The starting design is a 64-residue minibinder that lays two helices against a death-on-curing family toxin of a type II toxin-antitoxin system from a Candidatus Aenigmatarchaeota archaeon.

Target sequence: MKIEYPSVDDIINANKKAVELLRATKAEKHEILAPKYKIEEIIEKAKGCEGSIKKKAAFLLVEINRKHLFASANKRTSFLVSADFLLANEGKIPLKRKEDVKFLIEIREGKRDLEEVIRWLDG

Starting design: MELELSEEEEFEAMVMFFEKVNDDVKKELERNGSVDPSTRFRLFEEAVDRVRRELEELLRRRRR

This is the structural model for those sequences.
Amino acid sequence: MKIEYPSVDDIINANKKAVELLRATKAEKHEILAPKYKIEEIIEKAKGCEGSIKKKAAFLLVEINRKHLFASANKRTSFLVSADFLLANEGKIPLKRKEDVKFLIEIREGKRDLEEVIRWLDG
Amino acid sequence: MELELSEEEEFEAMVMFFEKVNDDVKKELERNGSVDPSTRFRLFEEAVDRVRRELEELLRRRRR
């Protein structure tokens, strides 16, 4: 099985897109705060993680959501990267609505475990 | 009169972005059987531009 993983540049570009998407409404900057090796570690851990595509997607989402890799848009970036991973490897994106943003906030607050995130990405 | 989007509205913009990308990827898969990385990148850039322009239009209408 050949799984398509994001590169460091893919994750950085996802943050750029997350900032650009809301440029009309927010004064945010695309700025990397973490050293690149921290982003590399997240990718390598996803590769080493045994389990389903959904589990790997959930891992990427949680790690990017919580690690404060960027000056802005860390929640948005986490969703973009995980959704793109699912698109690349399963051919579909999670069906979410605006109200589902509360779940992303709860992940940041440490209120959700990985299995909950897997189910959230499945539905 | 500068209205900020709520967190829910910000997330909705991201969902709209992915819906546009998903539709375009499905079309490419139907045509070519696969979507290479450069095509996926282009579809993402186009979707970002489209959603950003829609938000700019919305904000212009709110500012009156």

The binder's first helix sets Phe11, Met14, Phe17 and Phe18 along a largely hydrophobic surface that includes target Phe79, Leu80 and Leu104. Its second helix forms salt bridges from Arg40 to target Asp84 and from Glu45 to target Lys17. All structures and shifts in binding are computational predictions, unconfirmed by experiment. Each trial alters the parent sequence, meaning the best binder design up to that point, and is judged against it.

## Trial 1: positions 18 and 45

In p.Phe18Leu/p.Glu45Asp, a ring touching target Phe79, Leu80, Ala83 and Ile93 becomes aliphatic, and the acid paired with target Lys17 is shortened. Predicted binding is much stronger, and both changes are carried forward. Leu18 keeps the ring's partners except Ile93, and Asp45 preserves the salt bridge. The smaller side chains may fit more easily, but the contacts do not explain the gain or assign it to either change.

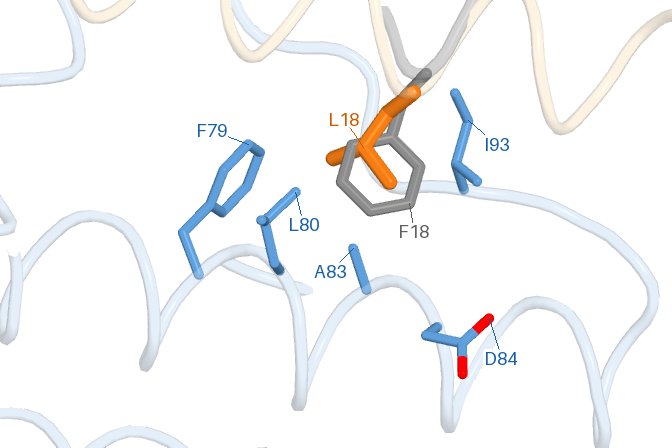
The p.Phe18Leu site, with the old side chain gray, the new one orange, and target residues including Phe79, Leu80 and Ala83 blue. Each close-up shows one of several predicted models, with close polar atoms joined by dashes; the text follows the consensus of the predictions, so the two can differ.

## Trial 2: positions 14 and 40

The pair p.Met14Phe/p.Arg40Met replaces a methionine lying among target Ala18, Leu21, Arg76 and Leu80, and an arginine bridged to target Asp84. The variant is a much poorer predicted binder. It cannot be placed reliably on the target, so crowding by the rigid ring and loss of the salt bridge are only possible causes.

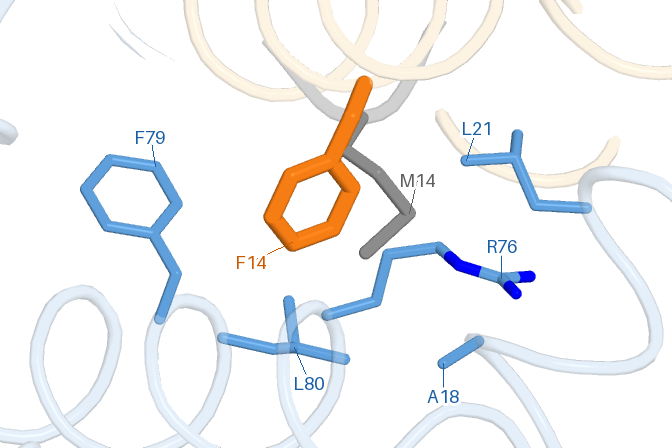
The p.Met14Phe change beside target Ala18, Leu21, Arg76 and Leu80.

## Trial 3: positions 8 and 13

With p.Glu8Lys/p.Ala13Ser, a charge is reversed beside target Lys98 and Glu99, and a hydroxyl is added against target Leu21. Predicted binding is far weaker. Lys8 only grazes target Val101, as Ser13 does target Leu21 and Leu22. Repulsion from target Lys98 and a polar group among leucines could each contribute.

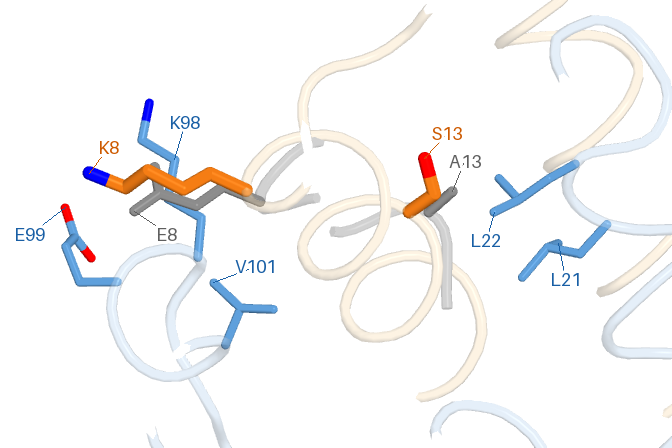
The p.Glu8Lys/p.Ala13Ser changes with target Leu21, Leu22, Lys98 and Glu99.

## Trial 4: position 15

The single change p.Val15Pro alters a first-helix residue resting on target Lys96. This design is predicted to bind much more weakly, and no dependable bound arrangement emerges. Proline lacks a backbone amide hydrogen and probably distorts the helix that carries much of the interface.

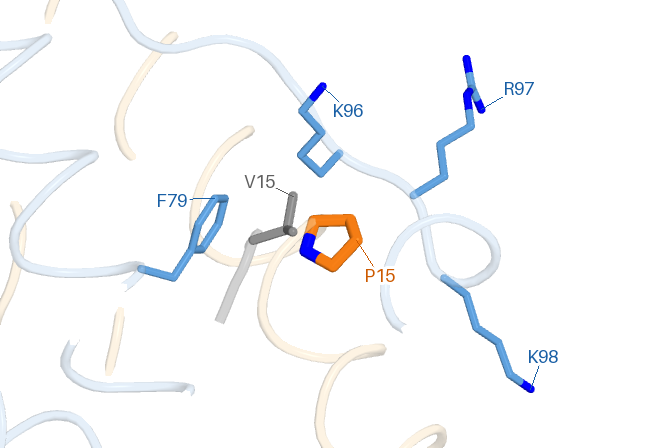
The p.Val15Pro change near target Phe79, Lys96 and Lys98.

## Trial 5: positions 10 and 48

In p.Glu10Thr/p.Val48Gln, the binder gives up an acid paired with target Lys26 and a valine touching target Lys17 and Glu20. It is a poorer predicted binder. Thr10 meets target Leu22 and Arg76, while Gln48 hydrogen-bonds to the backbone of target Lys17. These contacts may not repay the lost salt bridge and the separation of binder Glu56 and Leu59 from target Ala24 and Thr25.

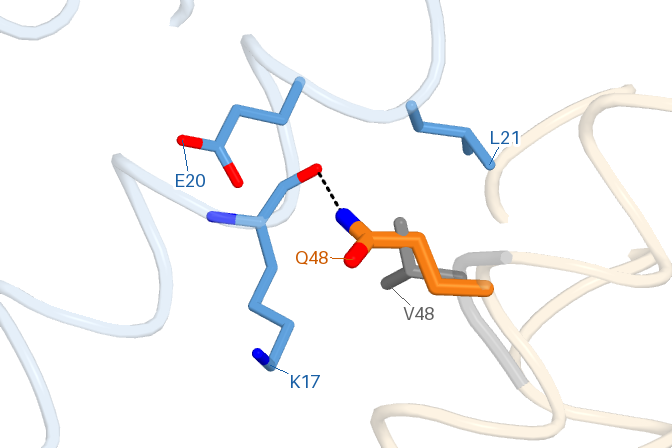
The p.Val48Gln change with target Lys17, Glu20 and Leu21.

## Trial 6: positions 8 and 41

The changes p.Glu8Trp/p.Phe41Lys replace the acid next to target Lys98 and Glu99 and a ring on target Asn13. Predicted binding is weaker. Trp8 lies against target Lys98 and Val101, and Lys41 pairs with target Asp10. However, binder Phe11 loses target Phe79 and Trp120, suggesting a cost to central packing.

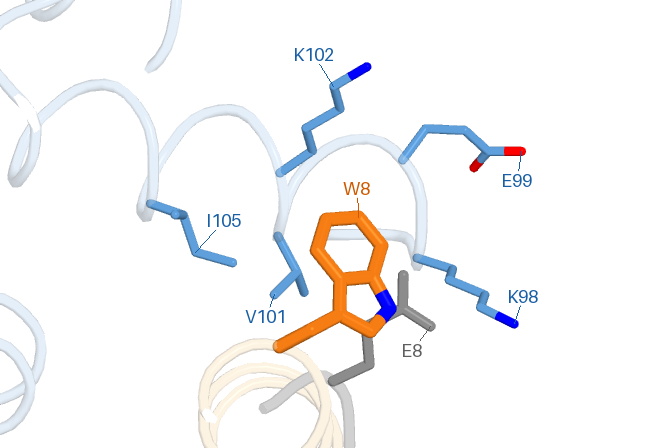
The p.Glu8Trp change beside target Lys98, Glu99 and Val101.

## Trial 7: position 22

Here p.Asn22Ala trims a polar side chain that contacts target Ile93. The design is predicted to bind more tightly and becomes the parent sequence. Ala22 touches both Leu87 and Ile93 of the target. A methyl group probably suits these nonpolar neighbors better than an amide, and alanine also favors helix formation.

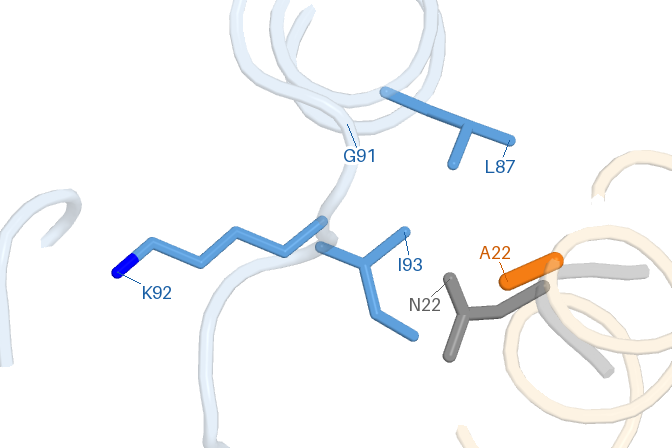
The p.Asn22Ala change near target Leu87 and Ile93.

## Trial 8: positions 14 and 19

The pair p.Met14Phe/p.Glu19Leu exchanges the methionine on target Leu21, Arg76 and Leu80 and a glutamate on target Ile93. Predicted binding is much weaker, and the binder's placement is uncertain. Phe14, shared with trial 2, is the natural suspect, although neither trial isolates it.

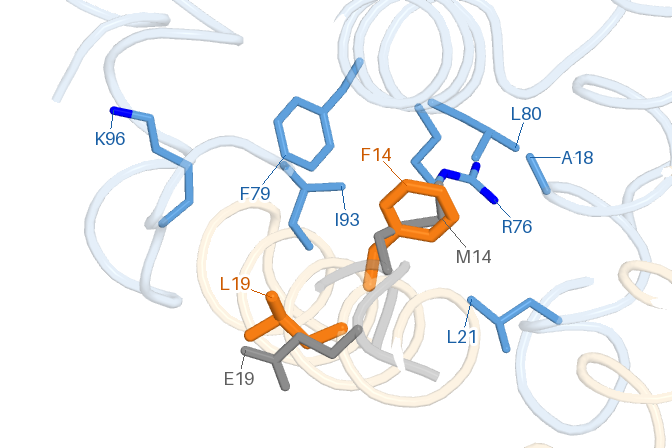
The p.Met14Phe/p.Glu19Leu variant laid onto the parent's pose, with target Arg76, Leu80 and Ile93.

## Trial 9: positions 7 and 11

In p.Glu7Tyr/p.Phe11Arg, the original glutamate only skims the target, whereas the phenylalanine sits in a pocket lined by target Phe79, Val101, Leu104, Trp120 and the stretch around Arg97. The result is a far poorer predicted binder, with no trustworthy model of the complex. Burying a charge in that pocket is a likely penalty, though Tyr7 may contribute.

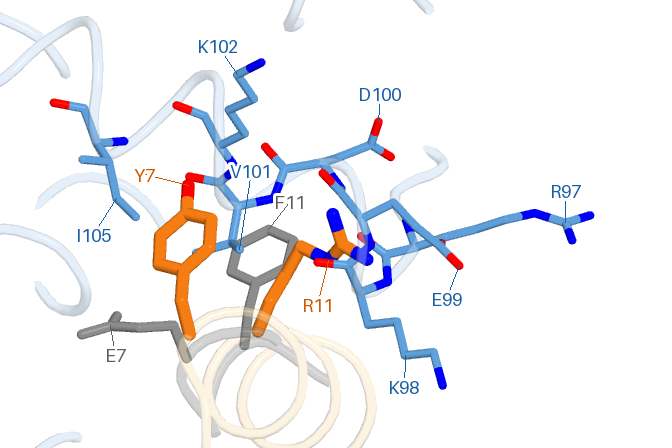
The p.Glu7Tyr/p.Phe11Arg variant superimposed on the parent's pose, with target Arg97, Val101 and Ile105.

## Trial 10: position 14

The change p.Met14Asp puts a short acid where methionine spans target Leu21, Arg76 and Leu80. The variant is predicted to bind far more weakly. Asp14 forms a salt bridge with target Arg76 but reaches neither leucine. Together with the phenylalanine variants, this suggests that the site needs a flexible, nonpolar chain.

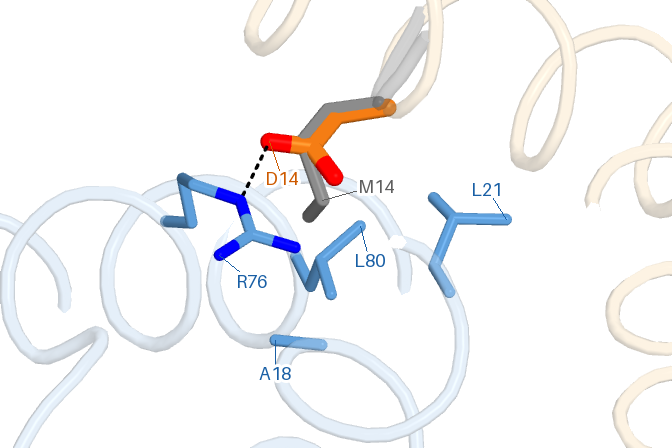
The p.Met14Asp change among target Ala18, Leu21, Arg76 and Leu80.

## Trial 11: positions 7 and 11

With p.Glu7Asn/p.Phe11Tyr, the glutamate brushing target Lys75, Val101 and Ile105 becomes an amide, and the ring in the pocket gains a hydroxyl. Predicted binding is much weaker. Asn7 stays peripheral, and Tyr11 retains only target Val101 and Leu104. The hydroxyl may stop the ring from seating fully, but its effect is not separated from that of Asn7.

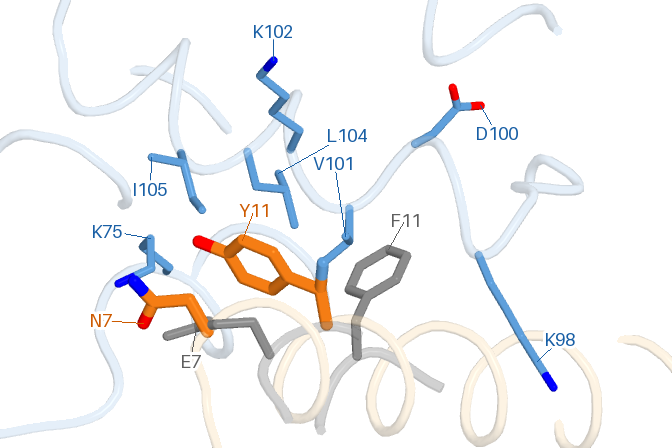
The p.Glu7Asn/p.Phe11Tyr changes with target Lys75, Val101, Leu104 and Ile105.

## Trial 12: position 11

On its own, p.Phe11Ile swaps the ring that reaches target Phe79 and Trp120 for a shorter, branched side chain. This is a much poorer predicted binder. Ile11 contacts only target Val101, Leu104 and Ile105. Hydrophobicity alone seems insufficient, as the pocket appears to need phenylalanine's reach and flat shape too.

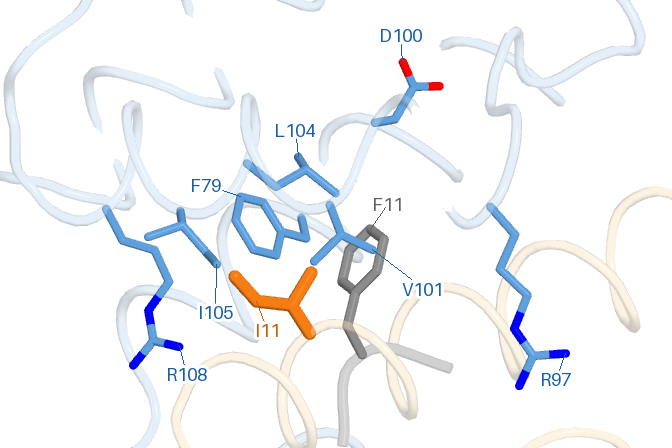
The p.Phe11Ile change near target Phe79, Val101, Leu104 and Ile105.

## Trial 13: position 8

The change p.Glu8Tyr removes an acid that touches target Lys98 and lies close to the like charge of target Glu99. Predicted binding is far weaker. Tyr8 keeps both neighbors and adds target Val101, so local packing does not explain the loss. Negative charge may matter near target Lys96, Arg97 and Lys98.

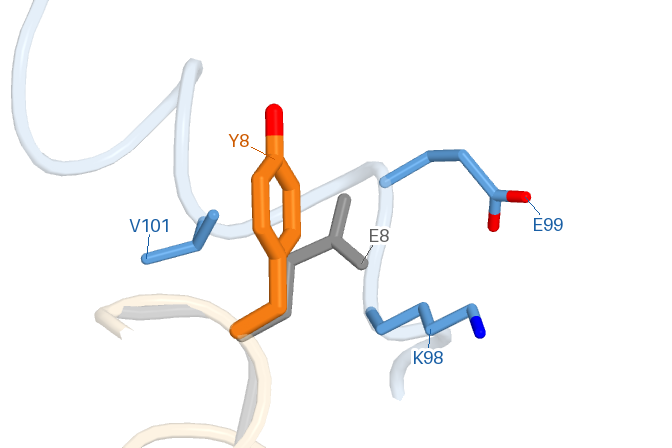
The p.Glu8Tyr change beside target Lys98, Glu99 and Val101.

## Trial 14: positions 8 and 17

In p.Glu8Gln/p.Phe17Tyr, the acid by target Lys98 and Glu99 is neutralized, and a ring on target Lys17, Leu21 and Leu80 gains a hydroxyl. The design is predicted to bind much more weakly. Gln8 hydrogen-bonds to the backbone of target Lys98, while Tyr17 loses target Lys17. Either change could be responsible, though the result again fits a preference for an acid at binder position 8.

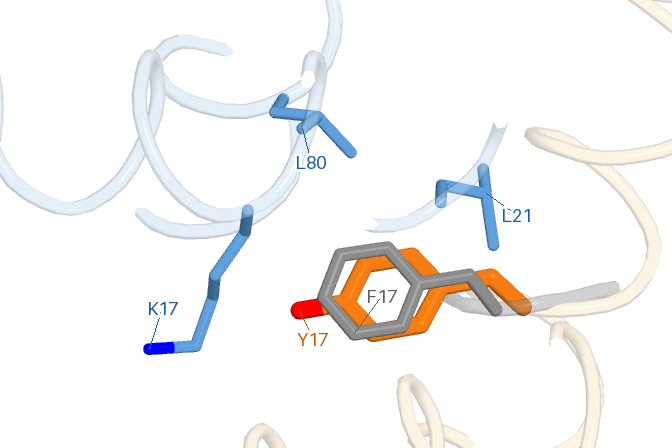
The p.Phe17Tyr change with target Lys17, Leu21 and Leu80.

## Trial 15: positions 12 and 18

The pair p.Glu12Leu/p.Leu18Glu replaces a glutamate on target Lys98 and the leucine on target Phe79, Leu80 and Ala83. Predicted binding is weaker. Leu12 scarcely reaches target Lys98, and Glu18 sits among nonpolar residues close to target Asp84. Charge repulsion and the cost of burying an acid are plausible causes.

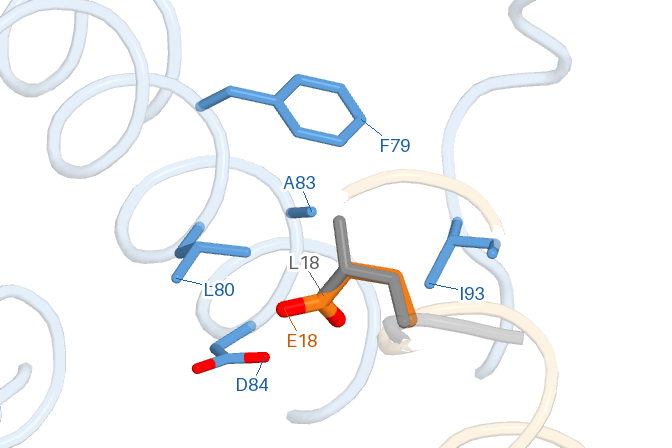
The p.Leu18Glu change near target Leu80, Ala83, Asp84 and Ile93.

## Trial 16: positions 44 and 48

With p.Phe44Leu/p.Val48Phe, the binder loses a ring in light contact with target Asn13, Lys17 and Asp84, and gains one where valine meets target Lys17, Glu20 and Leu21. It is a better predicted binder, and both changes are kept. Leu44 rests on target Lys17, and Phe48 retains the valine's partners. The larger side chain may cover them more fully, but neither change is tested alone.

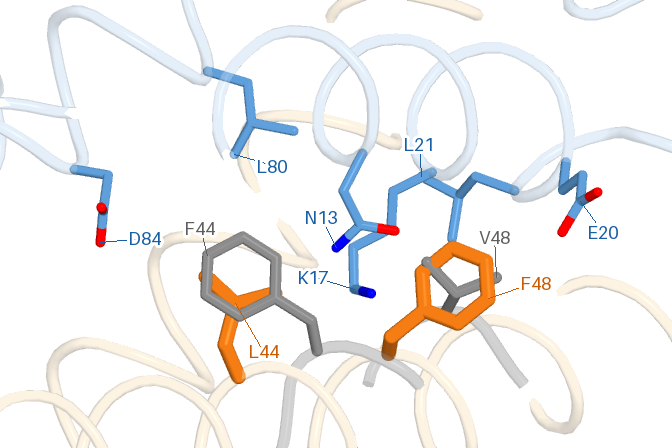
The p.Phe44Leu/p.Val48Phe changes with target Asn13, Lys17, Glu20 and Leu21.

## What the predictions favor

The best design overall carries p.Phe18Leu/p.Asn22Ala/p.Phe44Leu/p.Glu45Asp/p.Val48Phe. Its interface is modelled with confidence, and it is predicted to bind much more tightly than the starting design.

Final design: MELELSEEEEFEAMVMFLEKVADDVKKELERNGSVDPSTRFRLLDEAFDRVRRELEELLRRRRR

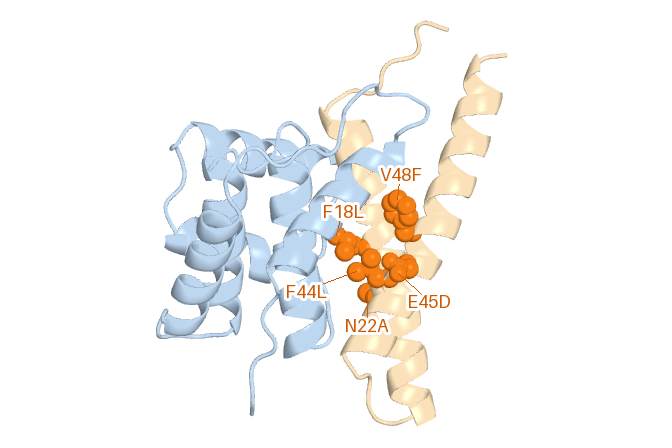
The whole final complex, with the target pale blue, the binder pale orange and side chains that differ from the start as orange spheres.

The predictions favor an unbroken first helix with a closely fitted nonpolar face. Binder Phe11 fills the pocket by target Phe79, Leu104 and Trp120, while flexible Met14, aromatic Phe17 and aliphatic Leu18 gather around target Leu80. Small Ala22 suits target Ile93. At the rim, the favored designs keep acids, with Glu8 beside target Lys98 and Glu10 paired with target Lys26.

On the second helix, the predictions favor Leu44 and Phe48 together over the target surface around Lys17 and Leu21, with Asp45 bridging to target Lys17 and Arg40 to target Asp84. Support for these residues comes from paired changes. The clearest things to avoid in the binder are replacing Phe11 or Met14, removing the acid at position 8 and placing proline at position 15. Charges within the nonpolar face also fare poorly, and a new salt bridge or hydrogen bond is not expected to make up for lost central packing.